Interviewer: The target is glutathione synthetase from Rotaria, possibly just one domain of it.

Target sequence: MLGAHVMTTPWSTAPLALDSSRSSIRYVVNLAWGYHTAADRWEAWLRAWPKDAILINSPPLLLWNTRKTYLKELEKAGIPIVPTLYVEDINEKTLVDAAAHFATADLIVKPQVSASGFNMLRILVGNSDFASSPRSVSVTTALNELIRLGIAHSAAMIQPFMPNVVREGELSLLLFDGQLSHAVRKIASTDDYRVQHEHGGITTAVDQPSAEMLELAHASLAICPETPVYARIDMIRNHLTGRLSIMELELIEPDLFWKHALDGGMRFARAILQVRSQN

Starting minibinder: MSEDARNENFLAFLHIFLLVMKMQLEQDLADNADDADADSRARADRIEERADEVMEEIRRVLRSDDDISDEEVRRLRAKYRAVEREFEEQEERN

Predicted complex (target, then binder):
């Protein structure tokens, strides 16, 4: 009755290119990369999604997840998140104020739409060329780099540096239709605070996620507008509180760490098939 | 995400879609058990065998630590599309 159609075209053209003369229900699974460079166009693309084509994850869920301000909704519901300040304008004053607010000079600046460490910068407030980390920079140097990256004087997030990215590691849980498939631990290399593989991070399996990990993941999914067909939930232990805290929810195009899926993707395939059967 | 990571995810999704096709074929045979003829069962079995062959090939590439080239992706996509065409033809006959 219905075959899966896999498409690798740029996201900006995909939904308007669907052939409306087809009699079958169509699935389009989102593999879009690059949405973080044109958030307004991405959001308009999602709002224009045709009702007779199924997108996985759904447009309302993708819209909700596009801006990292969804972390505010998690926090309001009592879910521990990495401490975060949301600013409309990154400048020297906002960086100094954030350092005072977090009582630390060691900060991470991120755009509110980001993926895989793209345009993320670690800085040390104190206006020195600080050489204790290969990626940290002075406030003046940081601001110049943020201008070069195009995120200075724009909406951003400021967080304290979470040292557990180089100690205990960042945890990622992969869930399909709300059910755990697999989990990994990502530890940043000694030369780079970013845990992604392209920055030298090491990934290992977590065979038995703890009760704390599972409870945090399920509580976070309960805040989503609907249960995601696929989700990666990233968490880190906050060294100051001792609690696992949400770093990120990835519902758009996360690395799913397929090599660690012991069922070969069977849970995900079943979740996709169940979406079809409900239509 | 790098181009290699995107190629890895793309191949993983091809593997997932082959799994979905296999599940659909099995469901269709179960739903039509009284009406299914030997030719329809034989066609479904051949489609599943070819799907399994493509899936094994994808798993072999994904197990490798080497970068996944665009040529490898195009080759495996073509094999996937051949299975998809047979699956769609089988679904049209049902």
């Amino acid at each position: 009755m219905l075959g899966a159609h896999v498409m690798t075209t740029p996201w900006s053209t995909a939904p308007l290119a669907l052939d409306s003369s087809r009699s079958s229900i169509r699935y389009v699974v989102n593999l879009a990369w690059g949405y973080h460079t044109a958030a307004d166009r991405w959001e308009a693309w999602l709002r224009a999604w045709p009702k007779d084509a199924i997108l996985i994850n759904s447009p309302p869920l993708l819209l909700w997840n596009t801006r990292k301000t969804y972390l505010k909704e998690l926090e309001k519901a009592g879910i521990p998140i990495v401490p975060t300040l949301y600013v409309e304008d990154i400048n020297e004053k906002t960086l100094v104020d954030a350092a005072a607010h977090f009582a630390t000079a060691d900060l991470i600046v991120k755009p509110q739409v980001s993926a895989s460490g793209f345009n993320m910068l670690r800085i040390l407030v104190g206006n020195s060329d600080f050489a204790s980390s290969p990626r940290s920079v002075s406030v003046t140097t940081a601001l110049n780099e943020l201008i070069r990256l195009g995120i200075a004087h724009s909406a951003a997030m400021i967080q304290p540096f979470m040292p557990n990215v180089v100690r205990e590691g960042e945890l990622s849980l992969l869930l399909f239709d709300g059910q755990l498939s697999h989990a990994v631990r990502k530890i940043a290399s000694t030369d780079d605070y970013r845990v992604q593989h392209e920055h030298g991070g090491i990934t290992t399996a977590v065979d038995q996620p703890s009760a704390e990990m599972l409870e945090l993941a399920h509580a976070s999914l309960a805040i989503c507008p609907e249960t995601p067909v696929y989700a990666r939930i990233d968490m880190i232990r906050n060294h100051l509180t001792g609690r696992l805290s949400i770093m990120e929810l990835e519902l758009i195009e996360p690395d799913l760490f397929w090599k660690h899926a012991l069922d070969g993707g069977m849970r995900f395939a079943r979740a996709i098939l169940q979406v079809r059967s409900q239509n | 995400m790098s181009e290699d990571a995107r190629n890895e995810n793309f191949l993983a999704f091809l593997h997932i879609f082959l799994l979905v096709m296999k599940m659909q074929l099995e469901q269709d045979l179960a739903d039509n058990a009284d009406d299914a003829d030997a030719d329809s069962r034989a066609r479904a079995d051949r489609i599943e065998e070819r799907a399994d062959e493509v899936m094994e090939e994808i798993r072999r590439v994904l197990r490798s630590d080497d970068d996944i080239s665009d040529e490898e992706v195009r080759r495996l996509r073509a094999k996937y599309r051949a299975v998809e065409r047979e699956f769609e033809e089988q679904e049209e006959r049902n």

Designer: All structures and outcomes here are computed, not measured.

Interviewer: What does L62K do in the binder's second helix?

Designer: Computed binding is essentially unchanged, so the starting design remains the incumbent, the best so far. L62 makes a backbone hydrogen bond to target K259, while the lysine has no lasting contact. New hydrogen bonds, from binder N9 and R77 to target W258 and T8 respectively, may compensate.

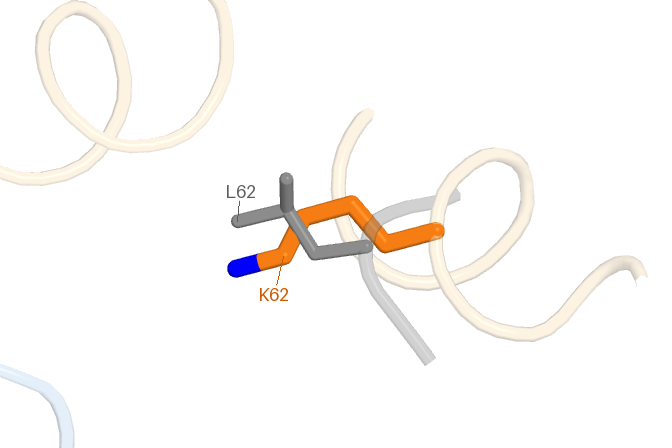
L62K, with no target residue near enough to draw; close-ups show old side chains in gray, new ones in orange and target residues in blue. Only one of the repeated predictions is pictured each time, with dashes for its possible hydrogen bonds; the description keeps to bonds found in a majority of the models.

Interviewer: And M23L, in the first helix?

Designer: It is predicted to improve binding and becomes the incumbent. Methionine rests against target M266, A269, R270 and L273, and leucine keeps all but L273. A less flexible hydrophobic side chain may settle against this target helix at lower cost, though binder E88 also gains a salt bridge to target R22.

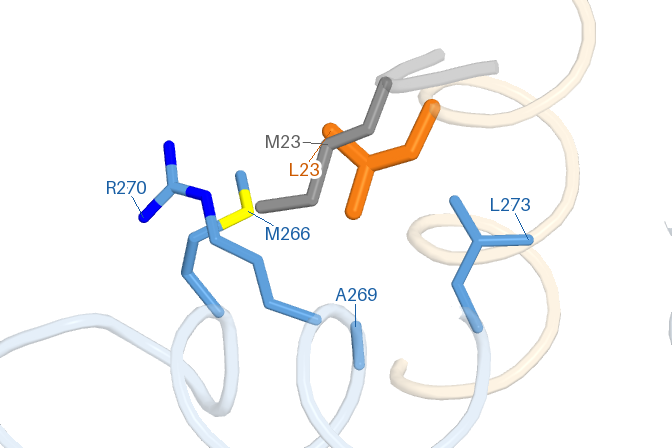
M23L with target M266, A269, R270 and L273.

Interviewer: How does H15R fare?

Designer: It scores below the incumbent. Both side chains hydrogen-bond to the backbone of target G264, so that contact doesn't explain it. Elsewhere, binder N9 and F13 lose target N30, and binder F17 loses target V28. Despite some new contacts, the helix may sit less well.

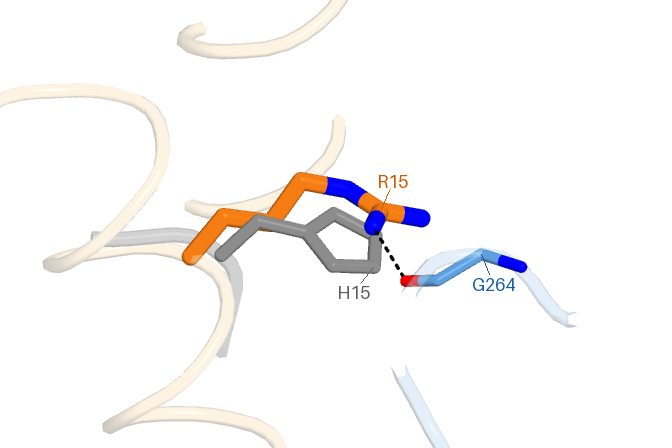
H15R with target G264.

Interviewer: What about the next position, with I16Q?

Designer: That is a large predicted loss. Isoleucine lies against target W258, F268 and A269. Glutamine keeps the aromatic residues and hydrogen-bonds to the backbone of target G265, but loses A269. The new bond probably cannot repay the cost of burying a polar amide in a hydrophobic patch.

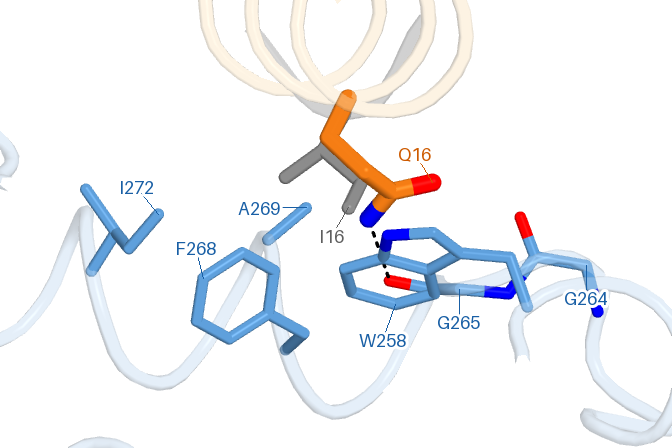
I16Q with target W258, G264, G265, F268, A269 and I272.

Interviewer: What happens with L14F and R81K together?

Designer: The variant scores level with the incumbent, and neither mutation is kept. Phenylalanine touches target V6 just as leucine does. In the binder's third helix, lysine loses the hydrogen bond that R81 makes to the backbone of that same valine.

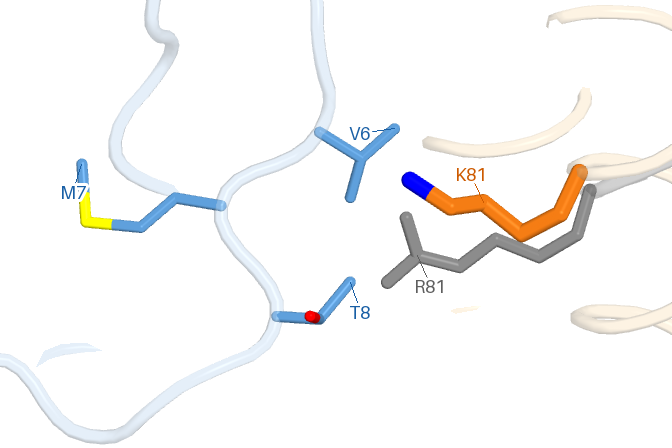
R81K with target V6, M7 and T8.

Interviewer: And L62I with E92Q?

Designer: The calculation has no clear preference, so the incumbent stays. L62 now only grazes target K259, whereas isoleucine nestles against both W258 and K259. Meanwhile, binder positions 92 and 88 lose their salt bridges to target R22. The effects could cancel, or both could be small.

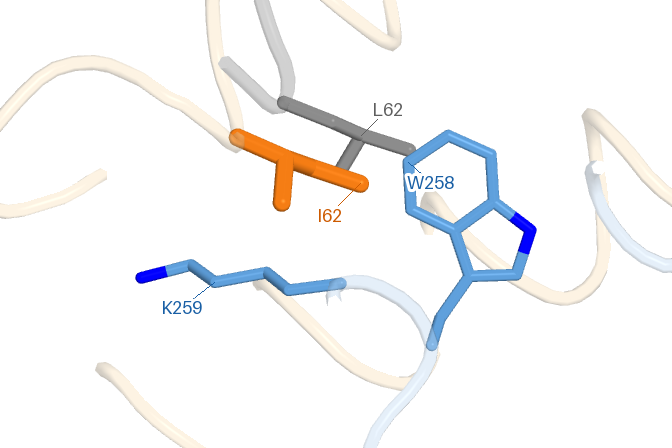
L62I with target W258 and K259.

Interviewer: What does R6N do?

Designer: Predicted binding holds steady. Arginine lies against target W33, while the shorter asparagine merely brushes target L31. The tryptophan contact seems to contribute little.

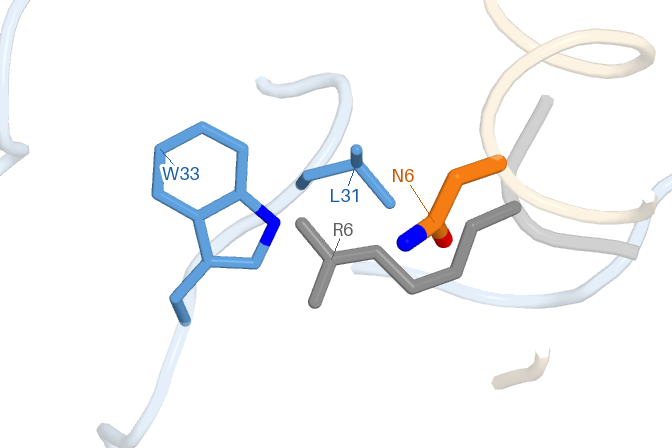
R6N with target L31 and W33.

Interviewer: What about reversing a charge with E92R?

Designer: It scores about the same as the incumbent. The salt bridge to target R22 disappears with nothing in its place. Such pairs often add little when water competes for them, which may apply here.

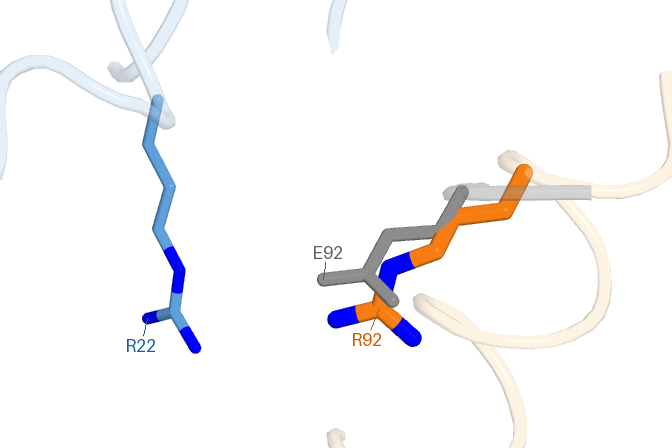
E92R with target R22.

Interviewer: How do R6L and I16M do together?

Designer: Computed binding goes down sharply. Leucine keeps the contact with target W33. Methionine still meets target W258 and F268 but trades A269 for I272. The mutations aren't separated, but since position 6 tolerates asparagine, I suspect I16M. Both glutamine and methionine lose A269, suggesting that isoleucine's branched shape matters as well as its hydrophobicity.

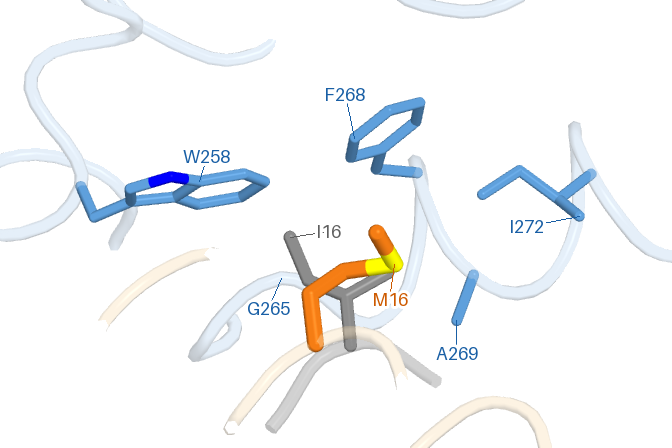
I16M with target W258, G265, F268, A269 and I272.

Interviewer: And E88W, in the third helix?

Designer: There is no clear predicted change. Glutamate hydrogen-bonds to target H5 and pairs with target R22, while tryptophan leans on target M1 and G3 instead. Polar and nonpolar contacts appear to serve about equally here.

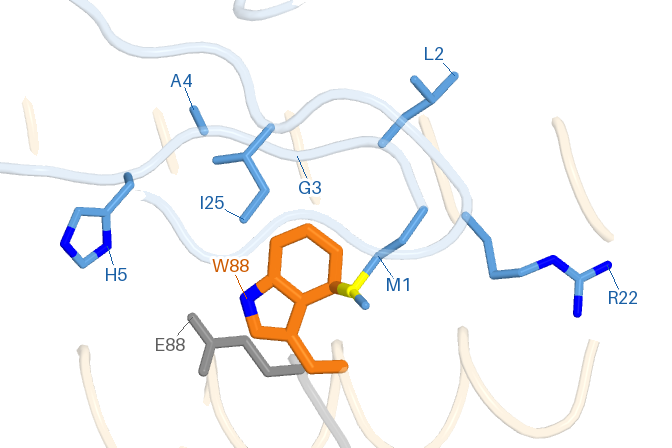
E88W with target M1, L2, G3, A4, H5, R22 and I25.

Interviewer: What does V20A do?

Designer: It is predicted to impair binding. Valine sits against target A269 and I272. Alanine touches A269 and L273 but misses I272, and binder Q24 loses target L273. A lone methyl group probably leaves this hydrophobic surface underfilled.

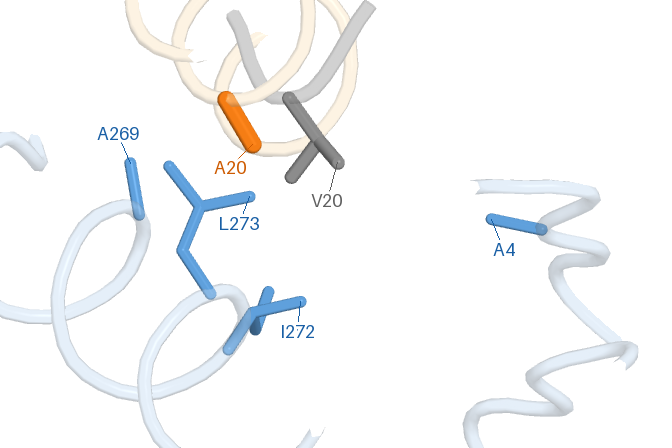
V20A with target A4, A269, I272 and L273.

Interviewer: And D28E?

Designer: Computed binding stays about where it is. Aspartate has only a glancing contact with target M1, and the longer glutamate has no persistent partner, so little seems to be at stake.

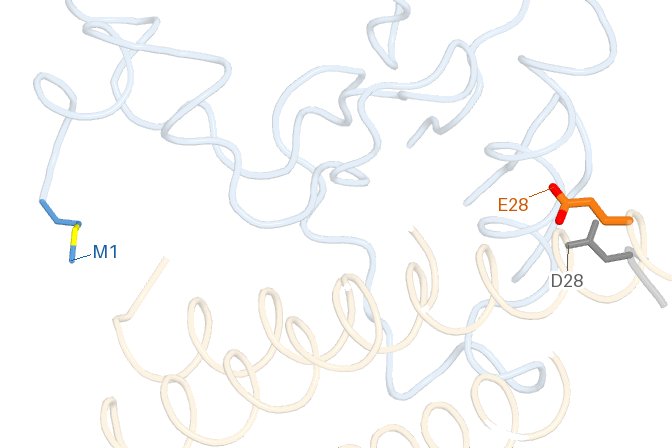
D28E with target M1.

Interviewer: How does A12F compare?

Designer: It is neither favored nor disfavored by the calculation. Alanine touches target W258, and phenylalanine reaches F268 too. However, binder R6 loses target W33, and binder N9 loses its hydrogen bond to target N30. The ring finds room but brings no net predicted benefit.

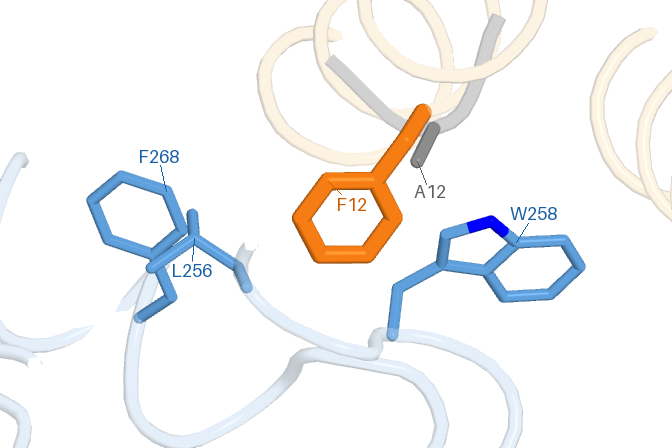
A12F with target L256, W258 and F268.

Interviewer: What about E84R?

Designer: The predicted outcome is a tie. Glutamate's hydrogen bond to target H5 is lost, and arginine finds no stable partner. Binder E88 also loses target R22, while the backbone of binder M1 gains a hydrogen bond to target E198. Again, the third helix's polar contacts look dispensable.

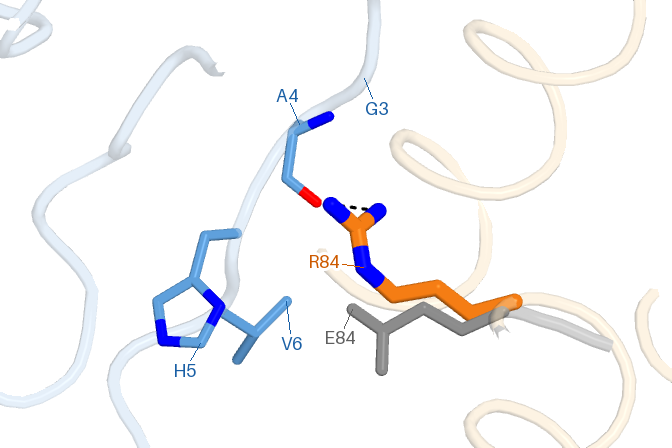
E84R with target G3, A4, H5 and V6.

Interviewer: What happens when N9Q is paired with L62I?

Designer: That is a predicted gain, and both mutations join M23L in the incumbent. Asparagine hydrogen-bonds to target N30, whereas the longer glutamine bonds to the backbone of target P254 and L256 and rests against D255. Its reach seems to suit that loop. Isoleucine again replaces a faint touch on target K259 with packing against W258 and K259, and binder H15 also gains W258. Since L62I brings no predicted gain alongside E92Q, N9Q may be the larger contributor, but neither appears alone.

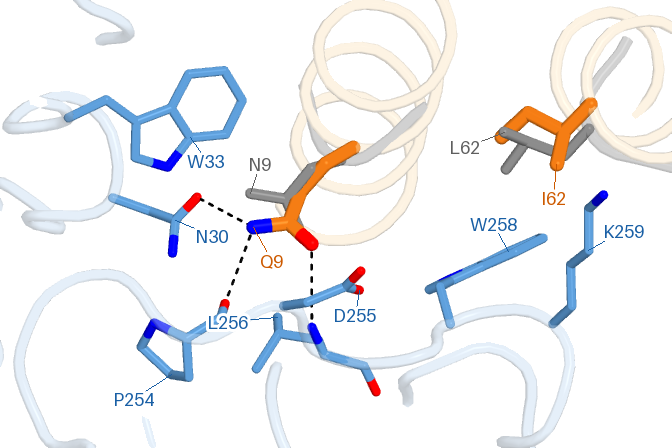
N9Q and L62I with target N30, W33, P254, D255, L256, W258 and K259.

Interviewer: And R63Q?

Designer: It scores on a par with the new incumbent. Neither side chain keeps hold of the target, so the charge here appears unimportant.

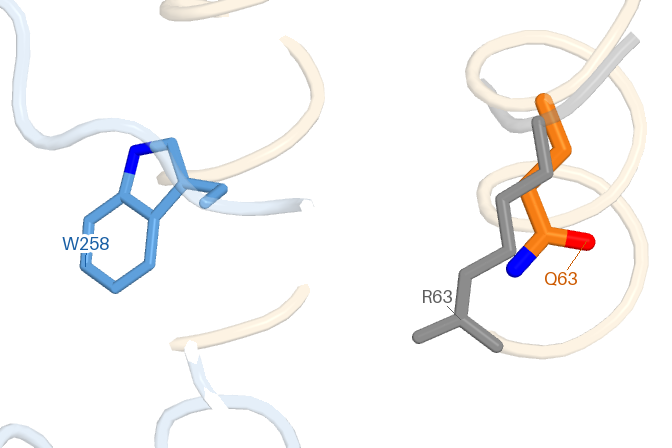
R63Q with target W258.

Interviewer: What do F13L and D31E do together?

Designer: The pair is strongly disfavored by the calculation, which cannot place the binder reliably, so there are no new contacts to read. In the incumbent, F13 fits against target V28, N30, L256 and F268, while D31 has no regular partner. Losing the aromatic ring is the likelier cause, though the variant doesn't isolate it.

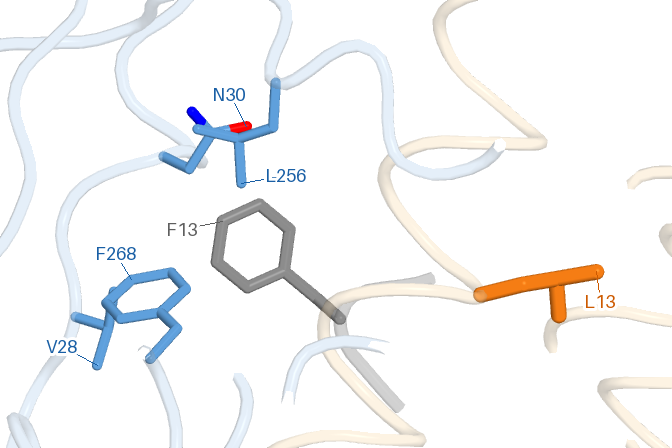
F13L, laid onto the earlier design's pose, with target V28, N30, L256 and F268.

Interviewer: Which design is best overall?

Designer: The one carrying N9Q, M23L and L62I. It scores far above the start, with a confidently predicted interface.

Final sequence: MSEDARNEQFLAFLHIFLLVMKLQLEQDLADNADDADADSRARADRIEERADEVMEEIRRVIRSDDDISDEEVRRLRAKYRAVEREFEEQEERN

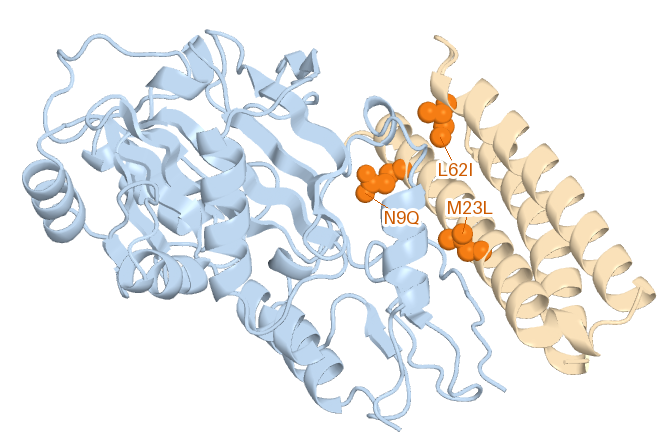
The final complex, with the target in pale blue, the binder in pale orange and side chains that differ from the start as orange spheres.

Interviewer: What does this target want from a binder?

Designer: The predictions favor a helix with a closely fitted hydrophobic face. In the binder, that means isoleucine at 16 against target W258, F268 and A269, valine at 20 reaching target I272, and leucine at 23 along target M266, A269 and R270. It probably also means an aromatic ring at 13, against target V28, L256 and F268.

Around that face, they favor histidine over arginine at binder position 15. They also favor glutamine at 9, bonding to the backbone of the target's P254 to L256 loop, together with isoleucine at 62 beside target W258 and K259.

They argue against a polar side chain at 16 or a smaller one at 20, and less certainly against methionine at 16 or leucine at 13. The substitutions at binder positions 6, 12, 28, 63, 84, 88 and 92 leave predicted binding about the same, so preserving the hydrophobic fit comes first.